The target is the chi subunit of DNA polymerase III from Burkholderiales, or possibly one domain of it. Chi is an accessory subunit of the bacterial clamp loader.

Target sequence: MTLHVSFYSDAADPLHFACRLIRRALASGKPVGVCVDAAQATRLDELLWSFDAAEFIPHRRWDGATAPAPGEVLLVDDAARLPHRGLLLNLRDDMPSDALAFERVLEVIGQAPERVQAGRARYRVYQQSGAKLDHFSAAG

Starting design, an 83-residue minibinder: NEEEKKKQAKYIVHALNRALEEVKDEEVKSEIEKLIDIFSNVDNIDKDSIKEAIKFVEKNKGHLRRPEAKALVRQLTLLLDLL

Computed backbone of the complex, before any changes:
């Protein structure tokens, strides 16, 4: 009913922090999608393969064709393309398409000024939409 | 333990299926399919099959994406240690 958005700000390494956050999100048992542009998708894919050997993160870049394996994290460039509306991790500057339909959105904000500015803009959109907002530090 | 073995076998199968989607060489594909069959049933897995899988991945690194090959060797090594 009400969207829950969690902002994780001040991430020194947003992609590495995203890997940690994805692993925690998977523990919820809910479907997880990641909205990420193509260049960052390549880097995130490589990191997820090697992030933690003992806690491997099953994932794929989603093409819309093959049914994903249970628990498989789906990487997309447009959140609307996800086959679910469970948990969405956003790594793009743009407002995620169909964001308000998700159960929960996780926003990871890096340290670069333009990323911070884009994140503040999205925060205001979520706030104006009546979302339940939480804010955490991703510093580390 | 048995739960950890099953988990690692699932991860290996996932990585093998992903490699199968991208590998172009038909002989390499056929070998990946055989490995998937072995690791899809934990009861069929023994130390020799794991060692042969590691040798296969090492020999065929050129046909695999580097992160996938590294992940496969790592996960296979972890499973070997569990047996």
């Amino acid at each position: 009913m009400t969207l829950h958005v969690s902002f994780y700000s001040d991430a020194a390494d947003p992609l590495h922090f995203a890997c940690r956050l994805i692993r925690r999100a998977l523990a919820s048992g809910k479907p997880v999608g990641v909205c990420v542009d193509a260049a960052q998708a390549t880097r995130l894919d490589e990191l997820l393969w090697s992030f933690d050997a003992a806690e491997f993160i099953p994932h794929r870049r989603w093409d819309g064709a093959t049914a994903p394996a249970p628990g498989e994290v789906l990487l997309v460039d447009d959140a609307a393309r996800l086959p679910h509306r469970g948990l969405l991790l956003n790594l793009r500057d743009d407002m995620p398409s169909d964001a308000l339909a998700f159960e929960r959105v996780l926003e990871v904000i890096g340290q670069a000024p333009e990323r911070v500015q884009a994140g503040r803009a999205r925060y205001r959109v979520y706030q104006q939409s009546g979302a339940k907002l939480d804010h955490f530090s991703a510093a580390g | 333990n048995e739960e950890e073995k099953k988990k690692q076998a699932k991860y290996i199968v996932h990585a093998l299926n992903r490699a199968l989607e991208e590998v172009k060489d038909e002989e390499v594909k056929s070998e990946i399919e055989k490995l998937i069959d072995i690791f899809s049933n934990v009861d069929n897995i023994d130390k020799d099959s794991i060692k042969e899988a590691i040798k296969f991945v090492e020999k065929n690194k050129g046909h695999l994406r580097r992160p996938e090959a590294k992940a496969l060797v790592r996960q296979l090594t972890l499973l070997l240690d569990l047996l």

The site on the target spans helical residues Asp45, Glu46, Trp49 and Ser50, strand residues His59 and Arg60, and loop residues including Ala53 to Phe56, Pro58 and Glu72. The binder faces it mainly with helices 1 and 4. All complexes and binding effects described here are computed predictions, not measurements.

## Mutant 1

Binder glutamate 21, which forms a salt bridge from helix 1 to target Arg60, changes to aspartate. Predicted affinity for the target worsens, and no reliable bound arrangement emerges. Aspartate keeps the charge but is one carbon shorter, so it may fall short of the arginine.

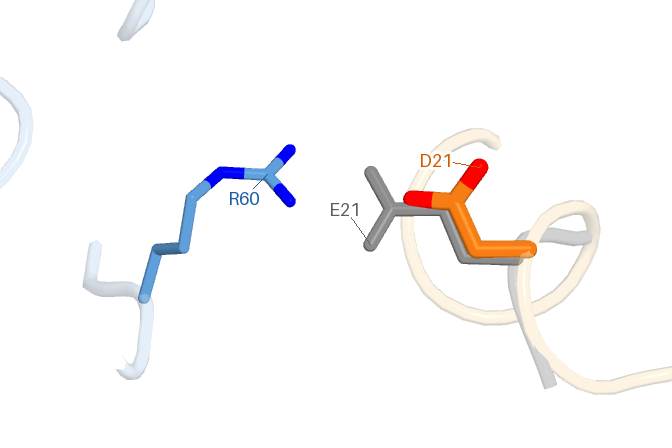
Glutamate 21 to aspartate beside target Arg60, with the old side chain gray, the new one orange and target residues blue. Throughout, dashed lines are the polar contacts of just the one model drawn; the text counts only contacts that most of the models share.

## Mutant 2

In helix 4, binder glutamate 68 rests against target Trp49 and changes to aspartate. This appears to impair predicted binding, and the binder cannot be placed with confidence. A carboxylate held closer to the backbone may be a poor neighbor for the tryptophan ring.

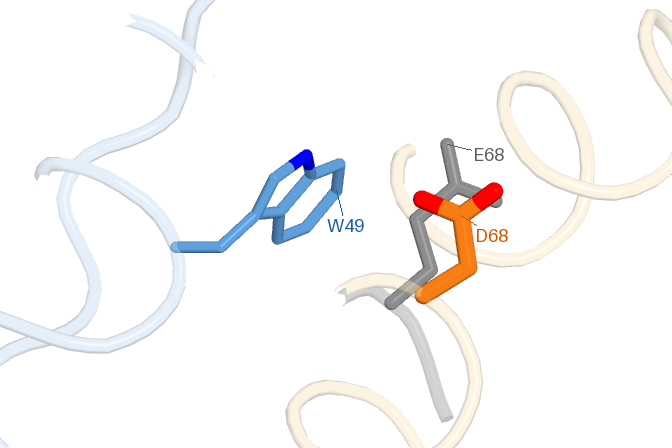
Glutamate 68 to aspartate, with target Trp49.

## Mutant 3

Binder glutamate 21, the partner of target Arg60, changes to isoleucine. On the computed evidence this is a loss for binding, again without a dependable complex. Isoleucine cannot form a salt bridge, and together with the aspartate result this suggests that both charge and reach matter.

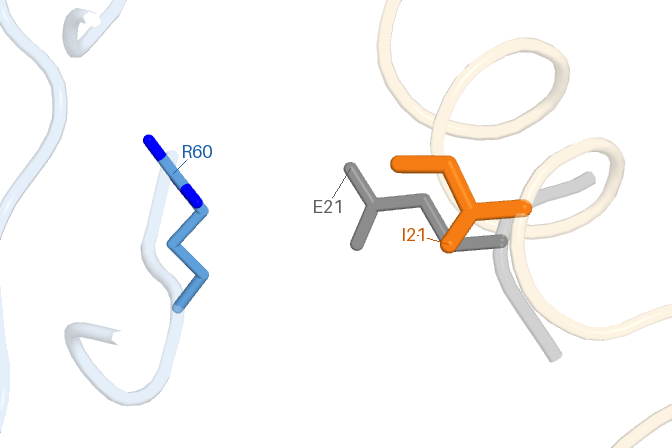
Glutamate 21 to isoleucine, with target Arg60.

## Mutant 4

Helix 4 of the binder takes two changes, alanine 71 to threonine and glutamine 75 to arginine. Ala71 touches target Trp49, and Gln75 hydrogen bonds to the backbone of target Ala53. Following these changes, predicted binding is reduced and the binder's placement is uncertain. Both side chains grow and could crowd the interface, but neither can be singled out.

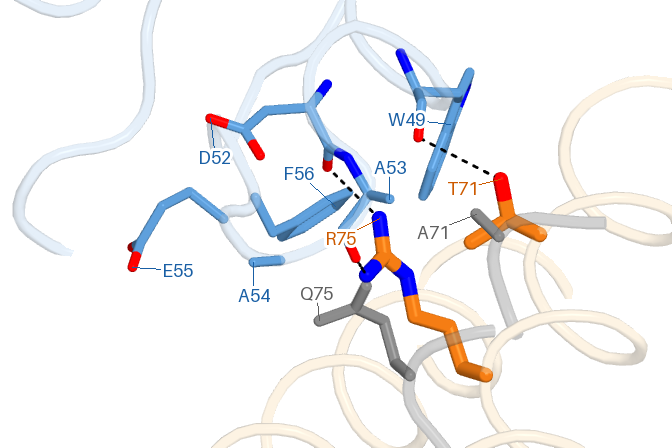
Alanine 71 to threonine and glutamine 75 to arginine, with target Trp49 and Asp52 through Phe56.

## Mutant 5

Binder glutamate 68, next to target Trp49, changes to alanine. Predicted binding should stay about the same, and the starting sequence remains the working design. Ala68 still touches Trp49, while binder Arg74 loses its hydrogen bond to the backbone of target Ser50. The glutamate's charge seems dispensable, so aspartate probably introduced a problem of its own.

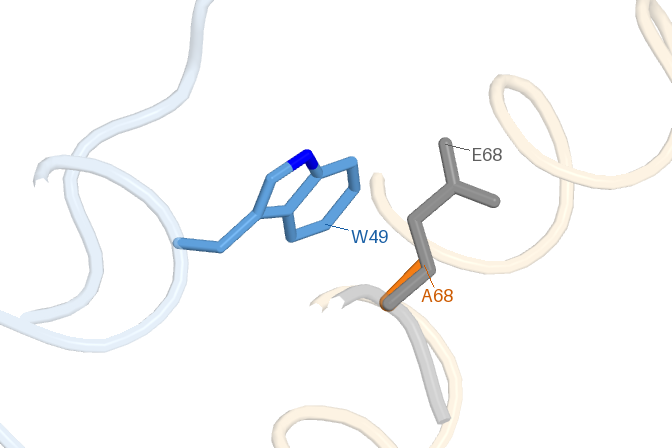
Glutamate 68 to alanine, with target Trp49.

## Mutant 6

Binder arginine 18 changes to methionine. From helix 1, the arginine lies against target Trp49 and Arg60, close to the latter's like charge, and hydrogen bonds to the backbone of target His59. The predicted effect on binding is unfavorable, with no trustworthy complex. Methionine removes the charge repulsion but cannot donate the hydrogen bond, which may matter more.

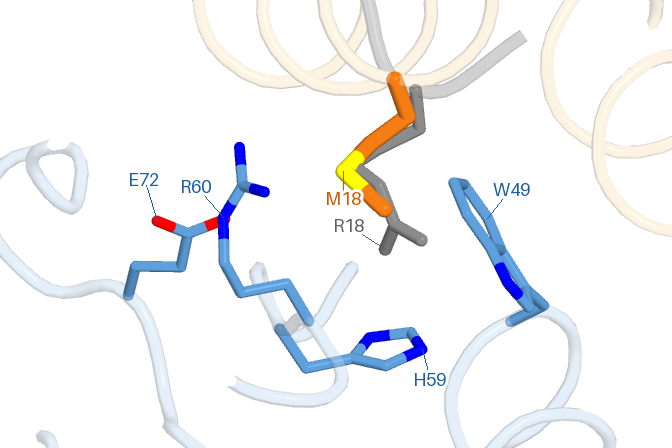
Arginine 18 to methionine, with target Trp49, His59, Arg60 and Glu72.

## Mutant 7

The binder changes are glutamate 21 to aspartate and proline 67 to alanine. Glu21 pairs with target Arg60, and Pro67 in helix 4 touches target Glu46 and Trp49. Predicted affinity worsens, and the binding geometry is unresolved. Asp21 does this alone, so little can be learned about Ala67.

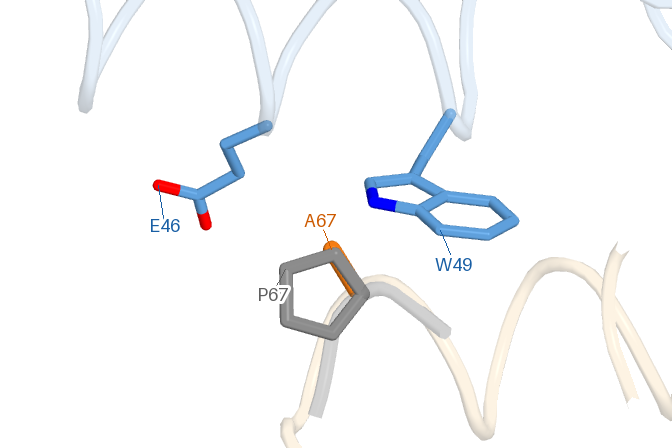
Proline 67 to alanine, with target Glu46 and Trp49.

## Mutant 8

The binder changes are glutamate 68 to glutamine, beside target Trp49, and glutamine 75 to methionine, where the old side chain hydrogen bonds to the backbone of target Ala53. The pair appears to improve predicted binding greatly, and this becomes the working design.

Gln68 stays against Trp49, and Met75 trades the hydrogen bond for packing with target Ala53 and Phe56. Binder Leu78 gains contact with target Ala54, while binder Glu4 comes near the like charge of target Glu55. A flexible hydrophobic side chain plausibly suits Phe56, and a neutral amide may suit this acidic region, but the credit cannot be divided.

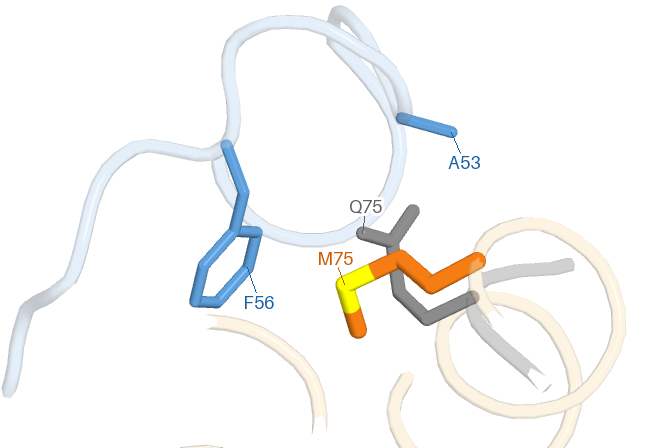
Glutamine 75 to methionine, with target Ala53 and Phe56.

## Mutant 9

Binder proline 67, against target Glu46 and Trp49, changes to isoleucine. By prediction this is a large gain for binding, and it joins Gln68 and Met75 in the working design. Ile67 touches the same residues, and binder Met75 loses contact with target Ala53, so the contacts alone do not explain the gain. Isoleucine may cover the tryptophan more fully.

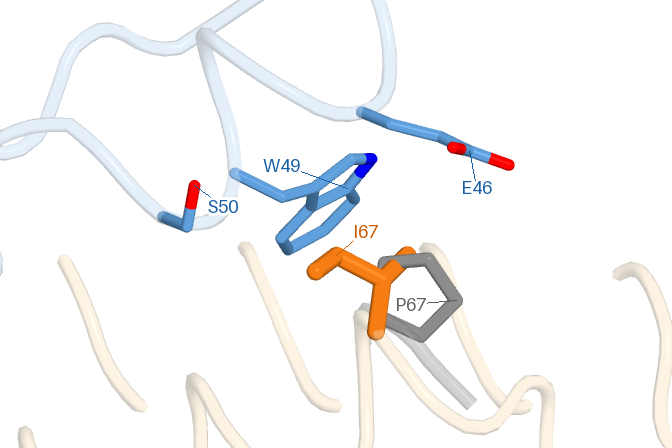
Proline 67 to isoleucine, with target Glu46, Trp49 and Ser50.

## Mutant 10

The binder changes are glutamine 68 to tryptophan and methionine 75 to tryptophan, replacing residues that touch target Trp49 and Phe56 respectively. Following these changes, predicted binding is sharply reduced.

Both new rings meet Trp49, and Trp75 also touches Phe56 and hydrogen bonds to the backbone of target Ala53. Binder Lys7 and Tyr11 gain hydrogen bonds to the target backbone, while binder Gln8 loses one and Leu78 leaves Ala53. The added bulk may shift the helices into a poorer fit, though either ring could be responsible.

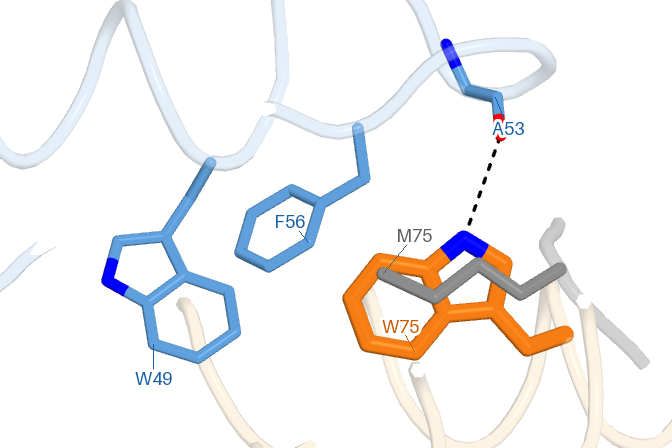
Methionine 75 to tryptophan, with target Trp49, Ala53 and Phe56.

## Mutant 11

Binder tyrosine 11, which lies against target Glu55 and Phe56 from helix 1, changes to arginine. With this change, binding is expected to weaken. Arg11 keeps both contacts and hydrogen bonds to the backbone of target Ala54, but binder Lys7 loses its salt bridge to Glu55. Arginine may be a poorer partner for Phe56 than an aromatic ring.

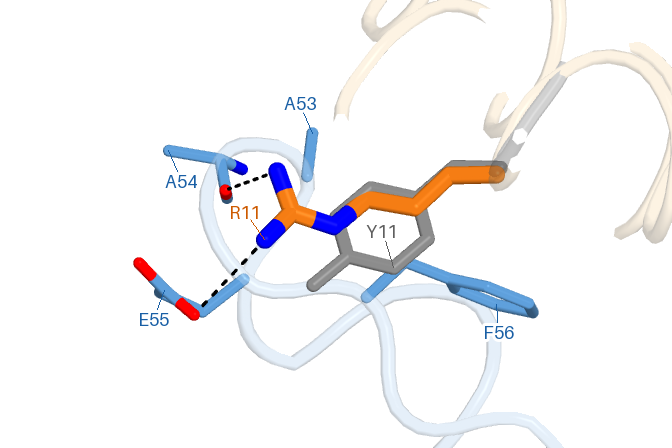
Tyrosine 11 to arginine, with target Ala53 through Phe56.

## Mutant 12

Binder histidine 14 changes to valine. In the working design, this helix 1 residue touches target Phe56, Pro58 and Glu72. The predicted effect is unfavorable. Val14 reaches only Pro58, although binder Ala15 now meets Phe56. Valine is probably too short to span this surface.

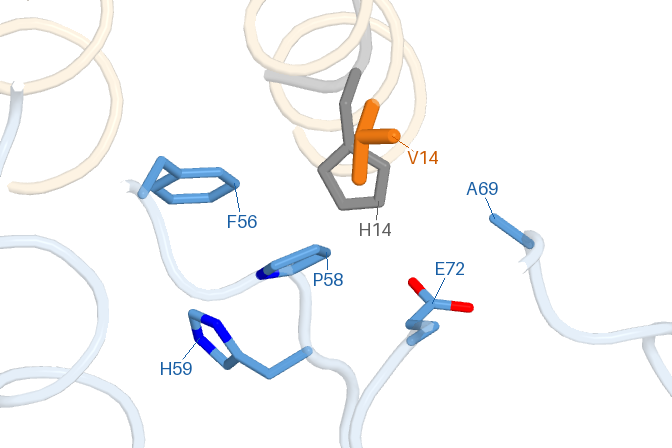
Histidine 14 to valine, with target Phe56, Pro58, His59 and Glu72.

## Mutant 13

Binder histidine 14, in contact with target Phe56, Pro58 and Glu72, changes to tyrosine. Predicted affinity improves, and Tyr14 enters the working design.

Tyrosine keeps these contacts and adds hydrogen bonds to target Glu72 and the backbone of His59. Binder Arg74 regains its bond to the backbone of target Ser50, and binder Gln8 switches its backbone partner from target Ala54 to Ala53. A longer ring with a hydroxyl seems to serve both the nonpolar surface and its polar edge.

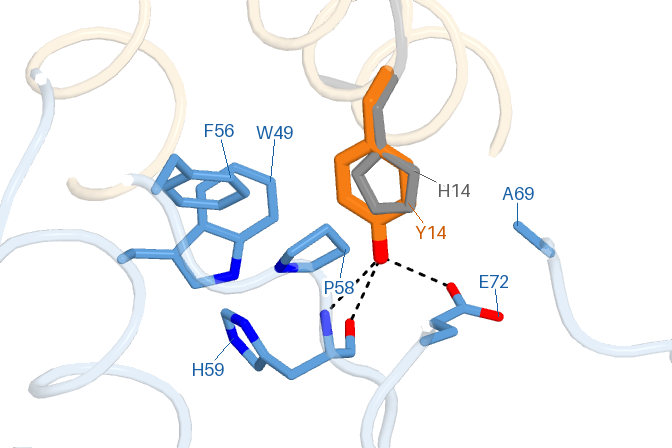
Histidine 14 to tyrosine, with target Trp49, Phe56, Pro58, His59 and Glu72.

## Mutant 14

The binder changes are tyrosine 11 to isoleucine and methionine 75 to lysine. Both old residues touch target Phe56, and Tyr11 also touches Glu55. The pair appears to impair predicted binding.

Ile11 retains only Phe56. Lys75 leaves that ring and hydrogen bonds to the backbone of target Asp52, Ala53 and Glu55, while binder Leu78 loses contact with Ala53. The new bonds may not repay the lost packing, but the two changes cannot be separated.

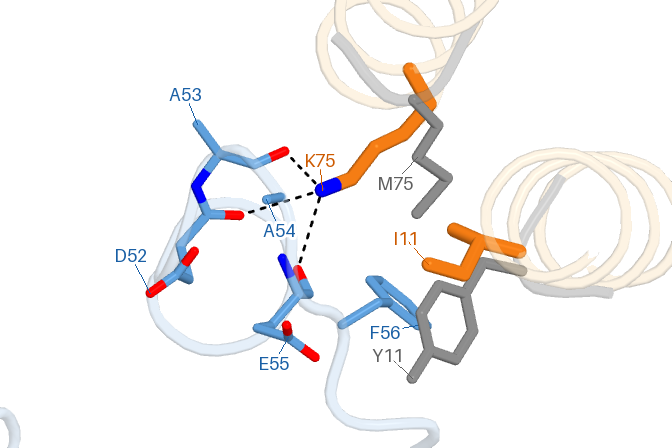
Tyrosine 11 to isoleucine and methionine 75 to lysine, with target Asp52 through Phe56.

## Mutant 15

Binder tyrosine 14 changes to arginine. The tyrosine contacts target Phe56 and Pro58 and hydrogen bonds to Glu72 and the His59 backbone. In the model this is a loss for binding. Arg14 keeps only Pro58 and bonds to the backbone of target Pro70, forming no salt bridge with Glu72. Length alone apparently cannot replace the ring.

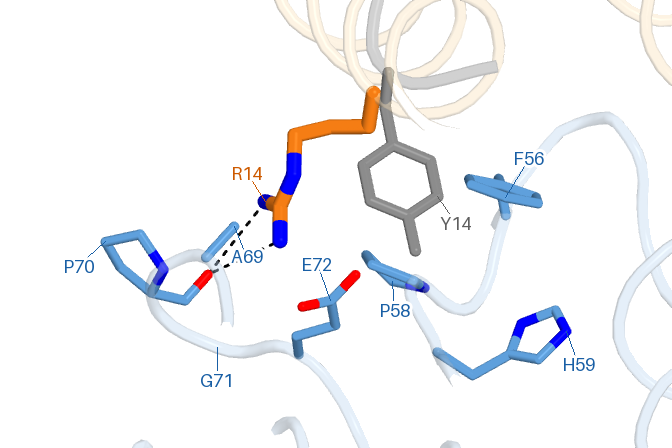
Tyrosine 14 to arginine, with target Phe56, Pro58, His59, Pro70 and Glu72.

## Mutant 16

Binder tyrosine 11, against target Glu55 and Phe56, changes to leucine. Following this change, predicted binding is reduced. Leu11 touches target Phe56 and Pro58 but leaves Glu55, and binder Gln8 loses its bond to the backbone of target Ala53. Since arginine also fares worse, tyrosine's broad, flat ring may be what fits here.

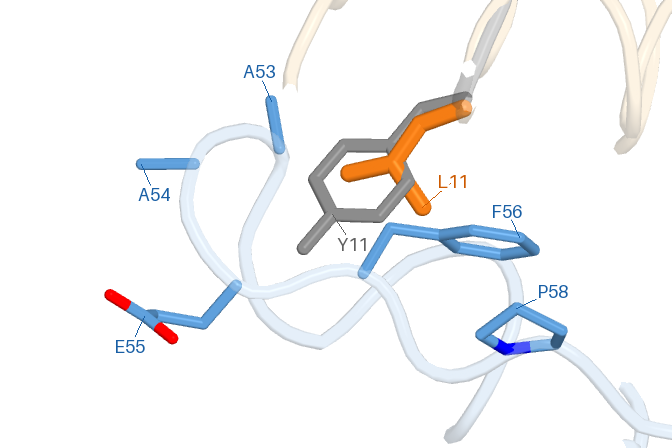
Tyrosine 11 to leucine, with target Ala53 through Phe56 and Pro58.

## The resulting design

The best design overall is mutant 13, carrying histidine 14 to tyrosine, proline 67 to isoleucine, glutamate 68 to glutamine and glutamine 75 to methionine. Its interface is modelled with confidence, and its predicted binding is far better than that of the starting design.

Final sequence: NEEEKKKQAKYIVYALNRALEEVKDEEVKSEIEKLIDIFSNVDNIDKDSIKEAIKFVEKNKGHLRRIQAKALVRMLTLLLDLL

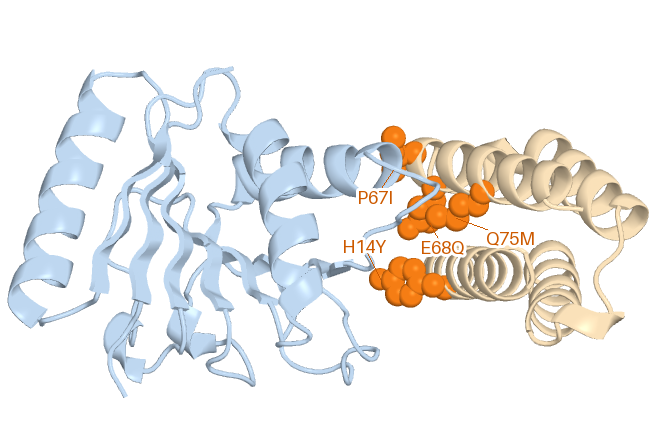
The whole final complex, with the target pale blue, the binder pale orange and side chains that differ from the start as orange spheres.

## What the target wants from a binder

The predictions favor close packing around target Trp49 and Phe56. On binder helix 4, that means isoleucine at 67 and the pairing of neutral glutamine at 68 with flexible, hydrophobic methionine at 75. On helix 1, they favor tyrosine at 11, against target Glu55 and Phe56, and at 14, where it also hydrogen bonds to target His59 and Glu72. Near target Arg60, they favor keeping binder Arg18 and the full-length acid Glu21. Binder Lys7 and Arg65 form salt bridges to target Glu55 and Asp45, but their importance is untested.

The predictions argue against shortening or neutralizing binder Glu21, methionine at 18, aspartate at 68, nonaromatic replacements at 11 and 14, and paired tryptophans at 68 and 75. Positive residues at 75 also fare poorly, though only alongside other changes. Extra hydrogen bonds appear to help when the surrounding packing is preserved, and do not by themselves mark a better design.